Reading a nanobody interface with a DUF2922 protein

How does a binder cover a greasy surface while satisfying the charges around it? That is the problem posed by this site on a DUF2922 domain-containing protein from Selenomonas, where nonpolar side chains from helix, strand and loop lie beside glutamates, an aspartate, a lysine and an arginine. Nothing here has been tested in the laboratory: structures and binding effects alike are computed.

The target sequence is: MKTTLKMILTLENGKTTTLSLAEPREDLTNAEVTEALDEIISKKAISAGGSPAAAIKRIYVQDVDDKALA

The starting nanobody is: EVQLVESGGGLVQPGGSLRLSCAASGRSIRVYDMAWYRQAPGKGRELVAGITYSGSTEYADSVKGRFTISRDNAKNTLYLQMNSLRPEDTAVYYCAAGLFLLPPPGGFAESYFDYWGQGTLVTVSS

Backbone model:
Amino acid sequence: MKTTLKMILTLENGKTTTLSLAEPREDLTNAEVTEALDEIISKKAISAGGSPAAAIKRIYVQDVDDKALA
Amino acid sequence: EVQLVESGGGLVQPGGSLRLSCAASGRSIRVYDMAWYRQAPGKGRELVAGITYSGSTEYADSVKGRFTISRDNAKNTLYLQMNSLRPEDTAVYYCAAGLFLLPPPGGFAESYFDYWGQGTLVTVSS
Repeated sequence: MKTTLKMILTLENGKTTTLSLAEPREDLTNAEVTEALDEIISKKAISAGGSPAAAIKRIYVQDVDDKALA
Repeated sequence: EVQLVESGGGLVQPGGSLRLSCAASGRSIRVYDMAWYRQAPGKGRELVAGITYSGSTEYADSVKGRFTISRDNAKNTLYLQMNSLRPEDTAVYYCAAGLFLLPPPGGFAESYFDYWGQGTLVTVSS
């Protein structure tokens, strides 16, 4: 099973971008992710297409489990 | 937004031990990858040890088996246990932090870290 943290951010231009972190720490909390993203936003540390990230839209964990075809 | 203050440096004889502390404030260290760097007089700053926000560690070859990096998230503090100290370990030691969501250019590269302490001097001499 593969676990990925997905973070959807709204850019200043109104479009969105998605950050992914593979195999996040198992006890990672929404508050911790929100703290880190707020700092990234305040520093304008991430941009897509020349537009800095401005707001958090959604944070979720995605689990993918591959089954071998018998 | 995190502030880092190192302590625990001093004068120690070869073969001795010291434990460095890096007290963080302003934000929990649970969201940072962290490292210890050192700079000897007249030399560039070099990585000593790194620890990810999730606890994975890396060490410079010159300190493997002698130094241990650790973090105590409850105390908001990073540590470096230094054993079997040698004169060549003499340097100013710096604590560094970088946000775990910004991907590092592998191996705890210096440019990854945005936040630095002011350093603590370790002198290993007879």

Numbering is sequential along each chain and follows no antibody scheme. Each nanobody mutant is made from and compared with the best design so far, called the reference.

What does L101->A, in the binder's CDR3, do to the complex?

Result: The mutant scores far below the reference. L101 lies against the target's M7, A36, L37 and I40, whereas the alanine mutant has no reliable binding pose. A methyl group is probably too small to fill this hydrophobic patch.

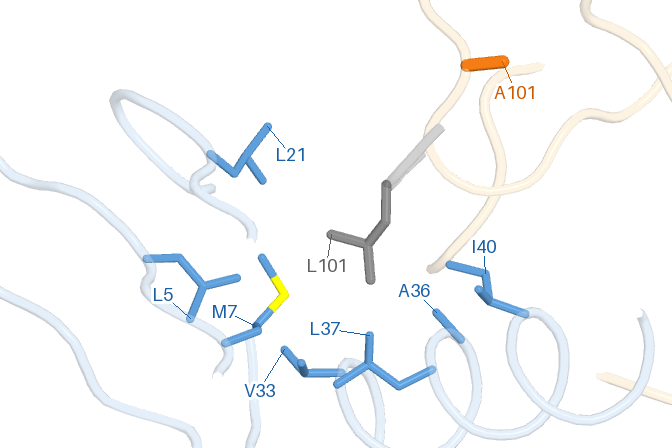
L101->A laid onto the reference pose, with the old side chain gray, the new one orange and target residues, including M7, A36, L37 and I40, blue. Dashes in these pictures mark polar contacts in a single prediction; some don't hold up in repeat predictions, and the text doesn't count them.

How does R30->Q + Y53->E, spanning CDR1 and CDR2, fare?

Result: Predicted binding is greatly reduced. R30 forms salt bridges with target D27 and E32, while Y53 rests against target L21 and R25 and hydrogen-bonds to the R25 backbone. The mutant cannot be placed with confidence. Lost charge pairing, the lost ring or both could be responsible.

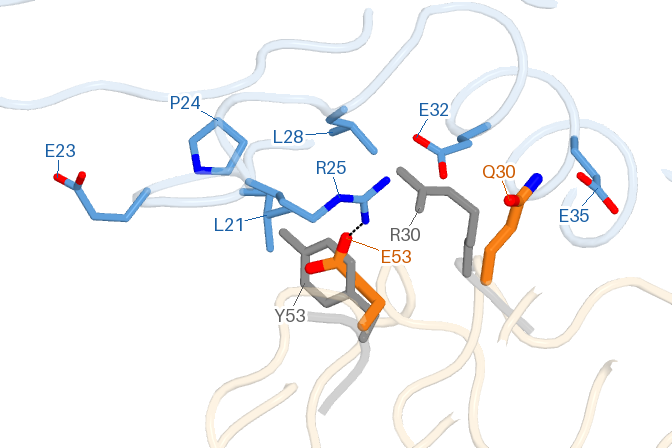
R30->Q + Y53->E near target L21, R25, L28 and E32.

What follows from Y53->F alone?

Result: The modelled interface deteriorates sharply, and no dependable pose remains. Phenylalanine keeps the ring that meets target L21 and R25 but lacks the hydroxyl. This suggests that the hydroxyl's hydrogen bond to the target's R25 backbone is an important anchor.

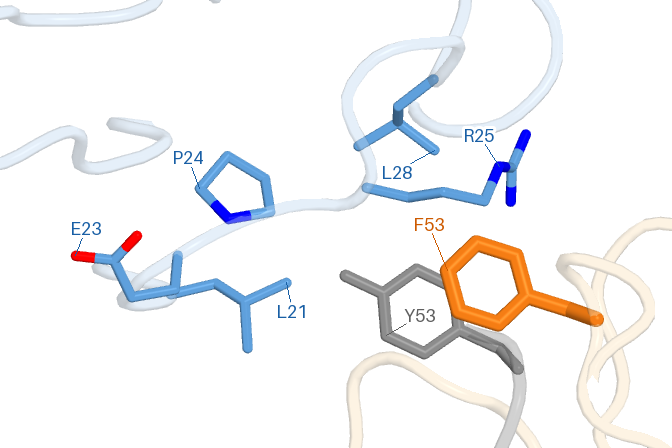
Y53->F beside target L21, P24, R25 and L28.

What is the effect of Y53->I + S54->A in CDR2?

Result: This pair is far inferior by the score. Both original residues touch target R25, and the mutant's placement is uncertain. Isoleucine, like phenylalanine, offers no side-chain hydrogen bond, which could explain the loss whatever S54->A contributes.

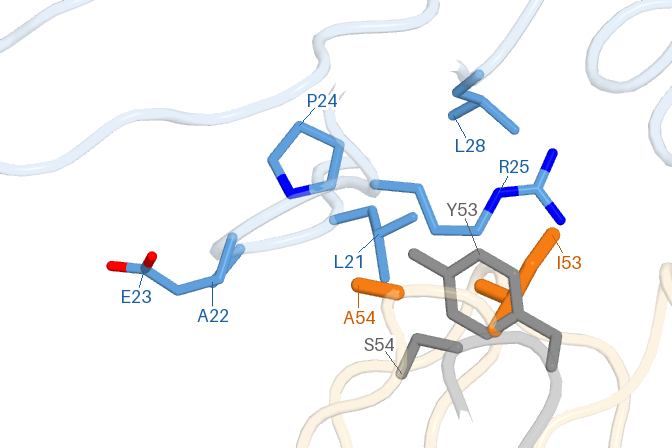
Y53->I + S54->A near target L21, E23, P24 and R25.

How does the complex respond to R27->N + V31->Y in CDR1?

Result: The edits are predicted to destabilize it severely. R27 pairs with target E39 and hydrogen-bonds to the target's E35 backbone, while V31 touches target E32. No convincing pose emerges for the mutant. Asparagine lacks arginine's reach and charge, and tyrosine may crowd the helix.

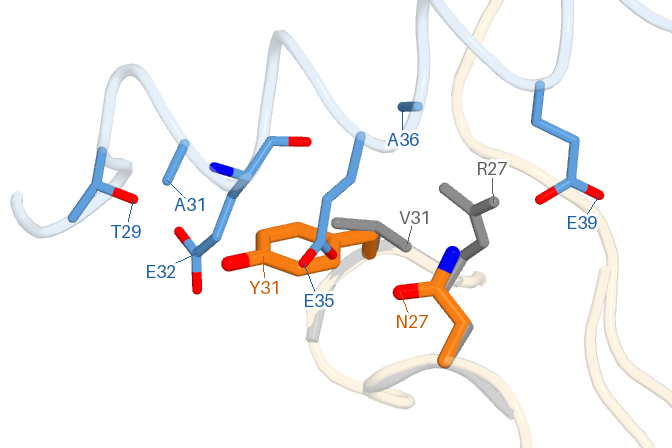
R27->N + V31->Y laid onto the reference pose beside target E32, E35, A36 and E39.

What happens with R27->Y + F100->S + L102->N?

Result: The mutant scores far below the reference, with its binding position unresolved. In CDR3, F100 contacts target L21, L28 and A36, and L102 contacts target I40, A45 and I46. Small polar groups probably suit these surfaces poorly, and tyrosine also gives up the charge that pairs R27 with target E39.

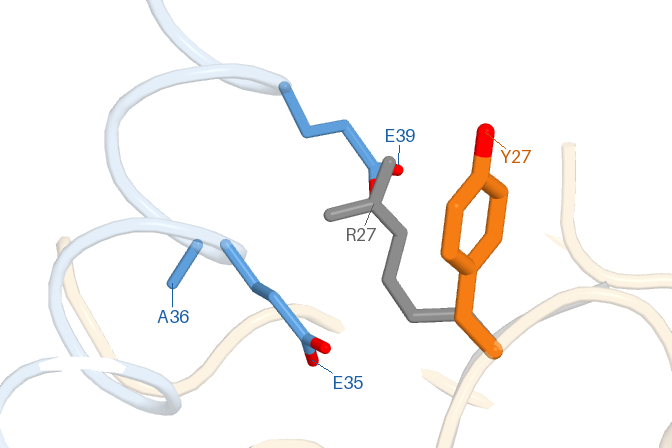
R27->Y laid onto the reference pose near target E35, A36 and E39.

Where does R30->S + L101->T + D114->K stand?

Result: Predicted binding is much reduced, and the new contacts cannot be trusted. Serine cannot reproduce R30's salt bridges to target D27 and E32, and threonine is shorter and more polar than leucine. In CDR3, lysine reverses the charge that pairs D114 with target K43. Any of these could contribute.

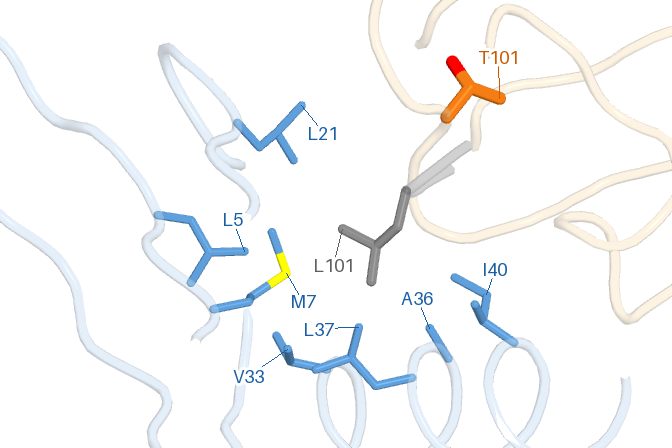
L101->T among target M7, A36, L37 and I40.

What comes of R30->H + Y53->H?

Result: The modelled interface deteriorates greatly, leaving no well-defined pose. Histidine is mostly uncharged at neutral pH, so it is a doubtful substitute for arginine beside target D27 and E32. It is also shorter than tyrosine and may not reach the target's R25 backbone.

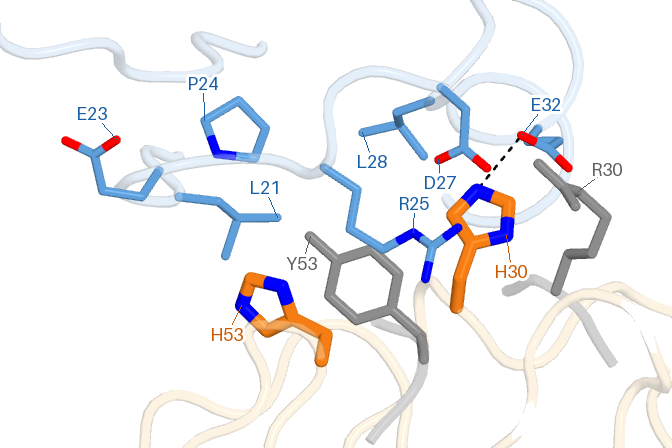
R30->H + Y53->H near target L21, R25, D27 and E32.

How does V31->L + S54->R + L101->T compare with the reference?

Result: It is far inferior by the score and lacks a credible pose. Leucine changes the shape presented to target E32, arginine puts a positive charge where S54 meets the target's positive R25, and threonine brings a hydroxyl to L101's nonpolar patch. Repulsion and poorer packing are plausible causes, but neither is isolated.

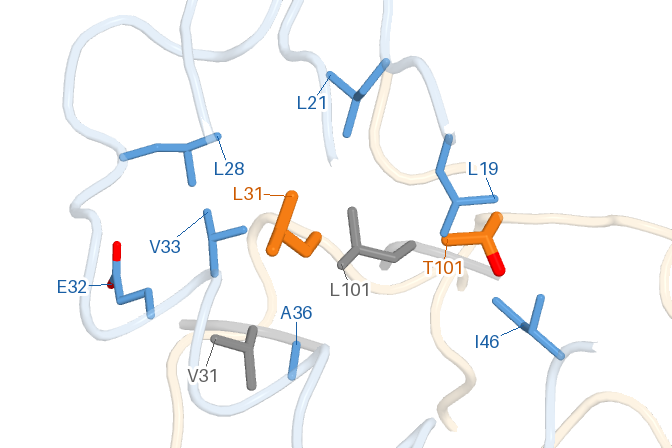
V31->L + L101->T near target L21, L28, E32 and A36.

What is the outcome of F100->Y + L102->F + Y115->I in CDR3?

Result: These edits are predicted to destabilize the complex greatly, and the pose becomes uncertain. Tyrosine adds a hydroxyl where F100 meets nonpolar target residues, and phenylalanine may be too bulky for L102's place against target I40, A45 and I46. Isoleucine also cannot make Y115's hydrogen bonds to target E39 and K43.

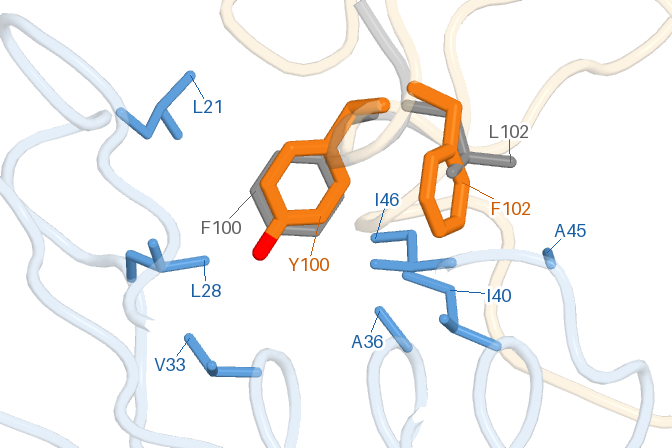
F100->Y + L102->F laid onto the reference pose near target L21, L28, A36, I40 and I46.

What does V31->I do in CDR1?

Result: Predicted binding is improved, and this mutant becomes the reference. Valine touches only target E32, whereas isoleucine also reaches target E35 and A36. The extra carbon appears to extend the fit along the helix while preserving valine's branching near the backbone.

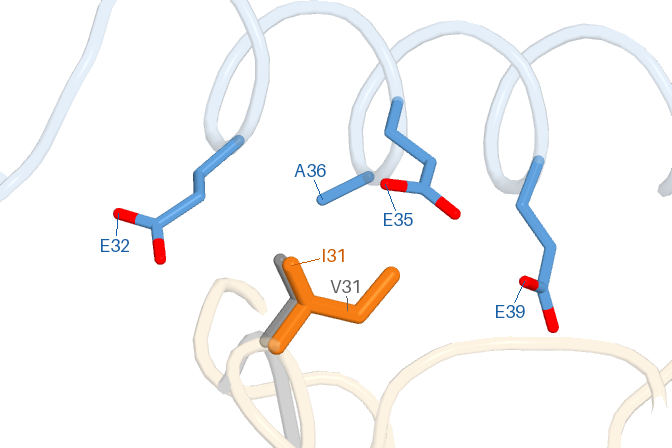
V31->I beside target E32, E35, A36 and E39.

How does R30->K + I31->L + Y53->H perform?

Result: The mutant scores far below the reference and cannot be positioned reliably. Lysine keeps the charge that pairs R30 with target E32, but has a different hydrogen-bonding geometry. Leucine shifts the branch of the side chain lying against target E32, E35 and A36. Histidine again removes the Y53 hydroxyl, which might suffice to explain the loss.

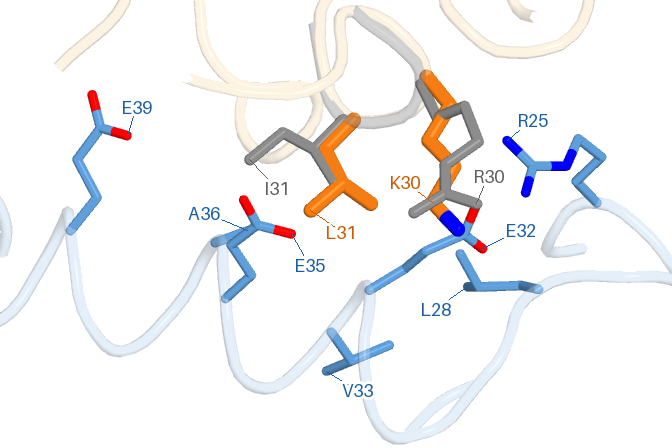
R30->K + I31->L laid onto the reference pose near target R25, E32, E35 and A36.

What follows from S54->G + L99->N, spanning CDR2 and CDR3?

Result: The modelled interface improves, and both edits enter the reference. L99 rests against target A36, E39 and I40. Asparagine still contacts A36 and I40, and adds hydrogen bonds to the target's A36 backbone and to E39. Glycine only grazes target R25, which serine lies against. The new bonds may explain the gain, although neither edit is tested alone.

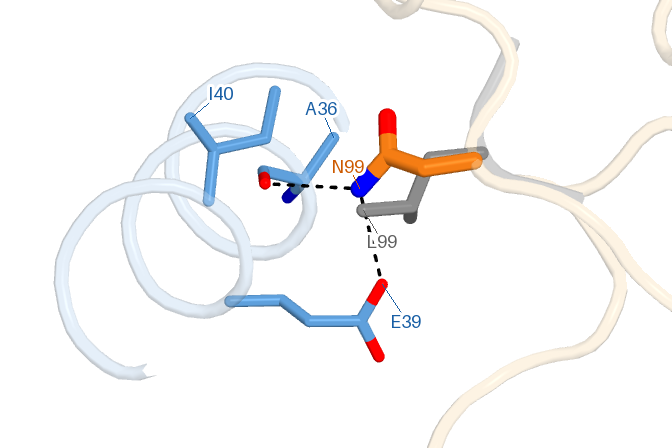
L99->N beside target A36, E39 and I40.

What is the effect of I29->L + G98->E + N99->P?

Result: Predicted binding is greatly reduced. Binder position 29 has no persistent target contact before or after, while glutamate gives position 98 a new salt bridge to target K43. Proline touches target A36, E39 and I40 but lacks asparagine's hydrogen bonds. The binder also loses the hydrogen bonds from S28 to target E35 and from Y115 to target K43, and L102's contact with target I40. These losses seem to outweigh the contacts gained.

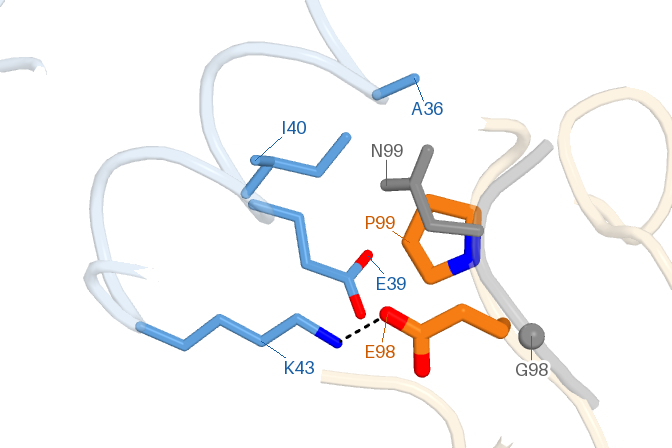
G98->E + N99->P near target A36, E39, I40 and K43.

How does L101->S fare?

Result: It is far inferior by the score, with no trustworthy pose. Serine is small and polar, and probably cannot replace leucine against target M7, A36, L37 and I40. Together with the alanine mutant, this points to a need for nonpolar bulk here.

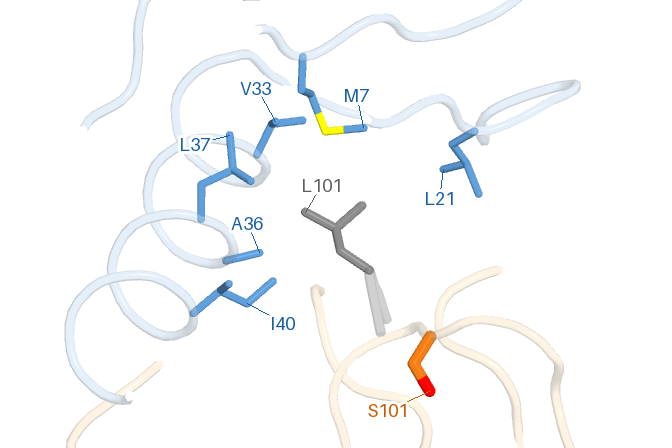
L101->S laid onto the reference pose among target M7, A36, L37 and I40.

What happens with F100->I + L101->I?

Result: The modelled interface deteriorates severely. I101 touches the same target residues as leucine, but I100 only brushes target L21, where phenylalanine covers L21, L28 and A36. Losing the ring's reach is the likelier cause, though a subtler misfit at binder position 101 cannot be excluded.

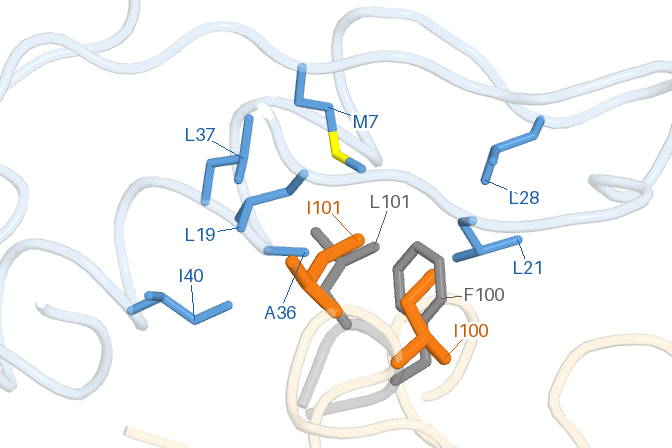
F100->I + L101->I near target M7, L21, L28, A36, L37 and I40.

What does N99->P do by itself?

Result: The edit is predicted to destabilize the complex greatly, leaving its arrangement in doubt. Proline cannot donate N99's hydrogen bonds to target A36 and E39. Since leucine supports a defined pose without those bonds, proline's restricted backbone probably also disturbs CDR3.

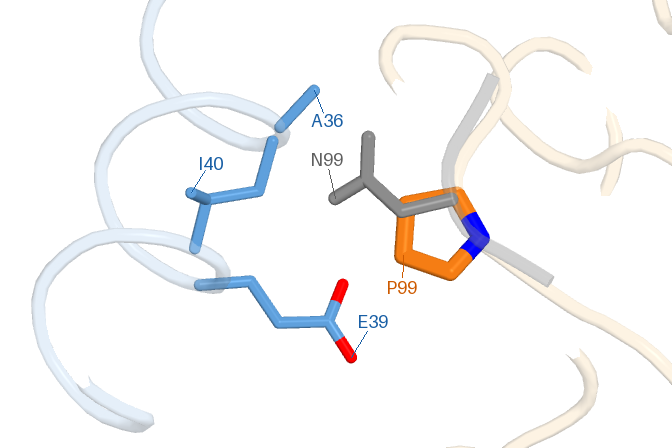
N99->P beside target A36, E39 and I40.

Where does S28->T, in CDR1, stand?

Result: Predicted binding is essentially unchanged, so the reference keeps serine. The S28 backbone hydrogen-bonds to target E35, whereas threonine makes only marginal contact with it. Gains elsewhere, including a salt bridge from binder R27 to target E35, may offset that loss.

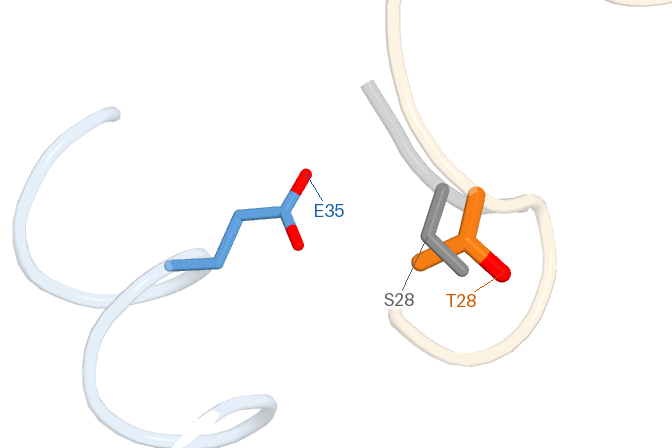
S28->T beside target E35.

How does S28->T + I29->F + G98->R compare?

Result: The mutant scores above the reference and replaces it. T28 now keeps the backbone hydrogen bond to target E35 and adds one from its side chain. Binder positions 29 and 98 make no lasting target contact before or after, so any effect of theirs is probably indirect, perhaps through loop shape. Target K43 pairs with the binder's framework residue E1 instead of D114. Because S28->T alone is neutral, the gain seems to need at least one of the other edits, but the contacts do not show which.

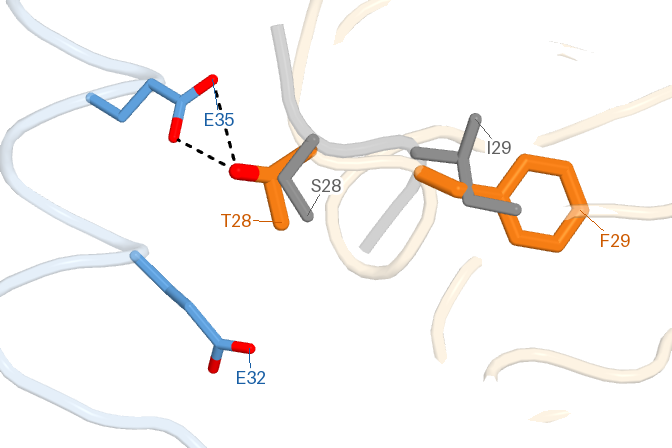
S28->T + I29->F near target E32 and E35.

This mutant is the best design overall, carrying S28->T + I29->F + V31->I + S54->G + G98->R + L99->N. It scores far above the starting nanobody, and its interface is predicted with confidence.

Its sequence is: EVQLVESGGGLVQPGGSLRLSCAASGRTFRIYDMAWYRQAPGKGRELVAGITYGGSTEYADSVKGRFTISRDNAKNTLYLQMNSLRPEDTAVYYCAARNFLLPPPGGFAESYFDYWGQGTLVTVSS

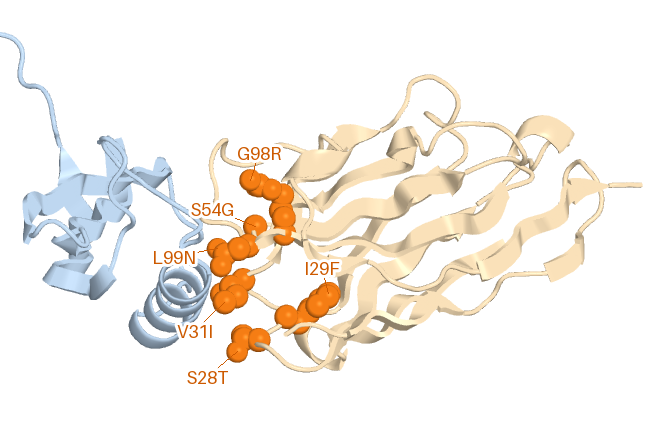
The whole final complex, with the target pale blue, the binder pale orange and side chains that differ from the start as orange spheres.

For this target, the predictions favor a hydrophobic CDR3 core: an aromatic F100 against target L21, L28 and A36, L101 against target M7, A36 and L37, and L102 against target I40 and I46. In CDR1, isoleucine at position 31 is preferred to valine along the target's helix.

Around that core, they favor well-placed polar groups. Binder position 53 calls for tyrosine, with its hydroxyl bonded to the target's R25 backbone. The best design also has N99 bonding to target A36 and E39, T28 to target E35, Y32 to target E39, and Y115 to target E39 and K43. Its R27 pairs with target E39 and its R30 with target D27 and E32, though neither arginine is edited alone.

The predictions argue against small side chains at binder position 101, proline at 99 and removal of the hydroxyl at 53. With less certainty, because the edits come in groups, they also argue against replacing F100, L102 or the CDR1 arginines. Even a close chemical relative can score far lower here, so shape and hydrogen-bond geometry appear to matter along with hydrophobicity.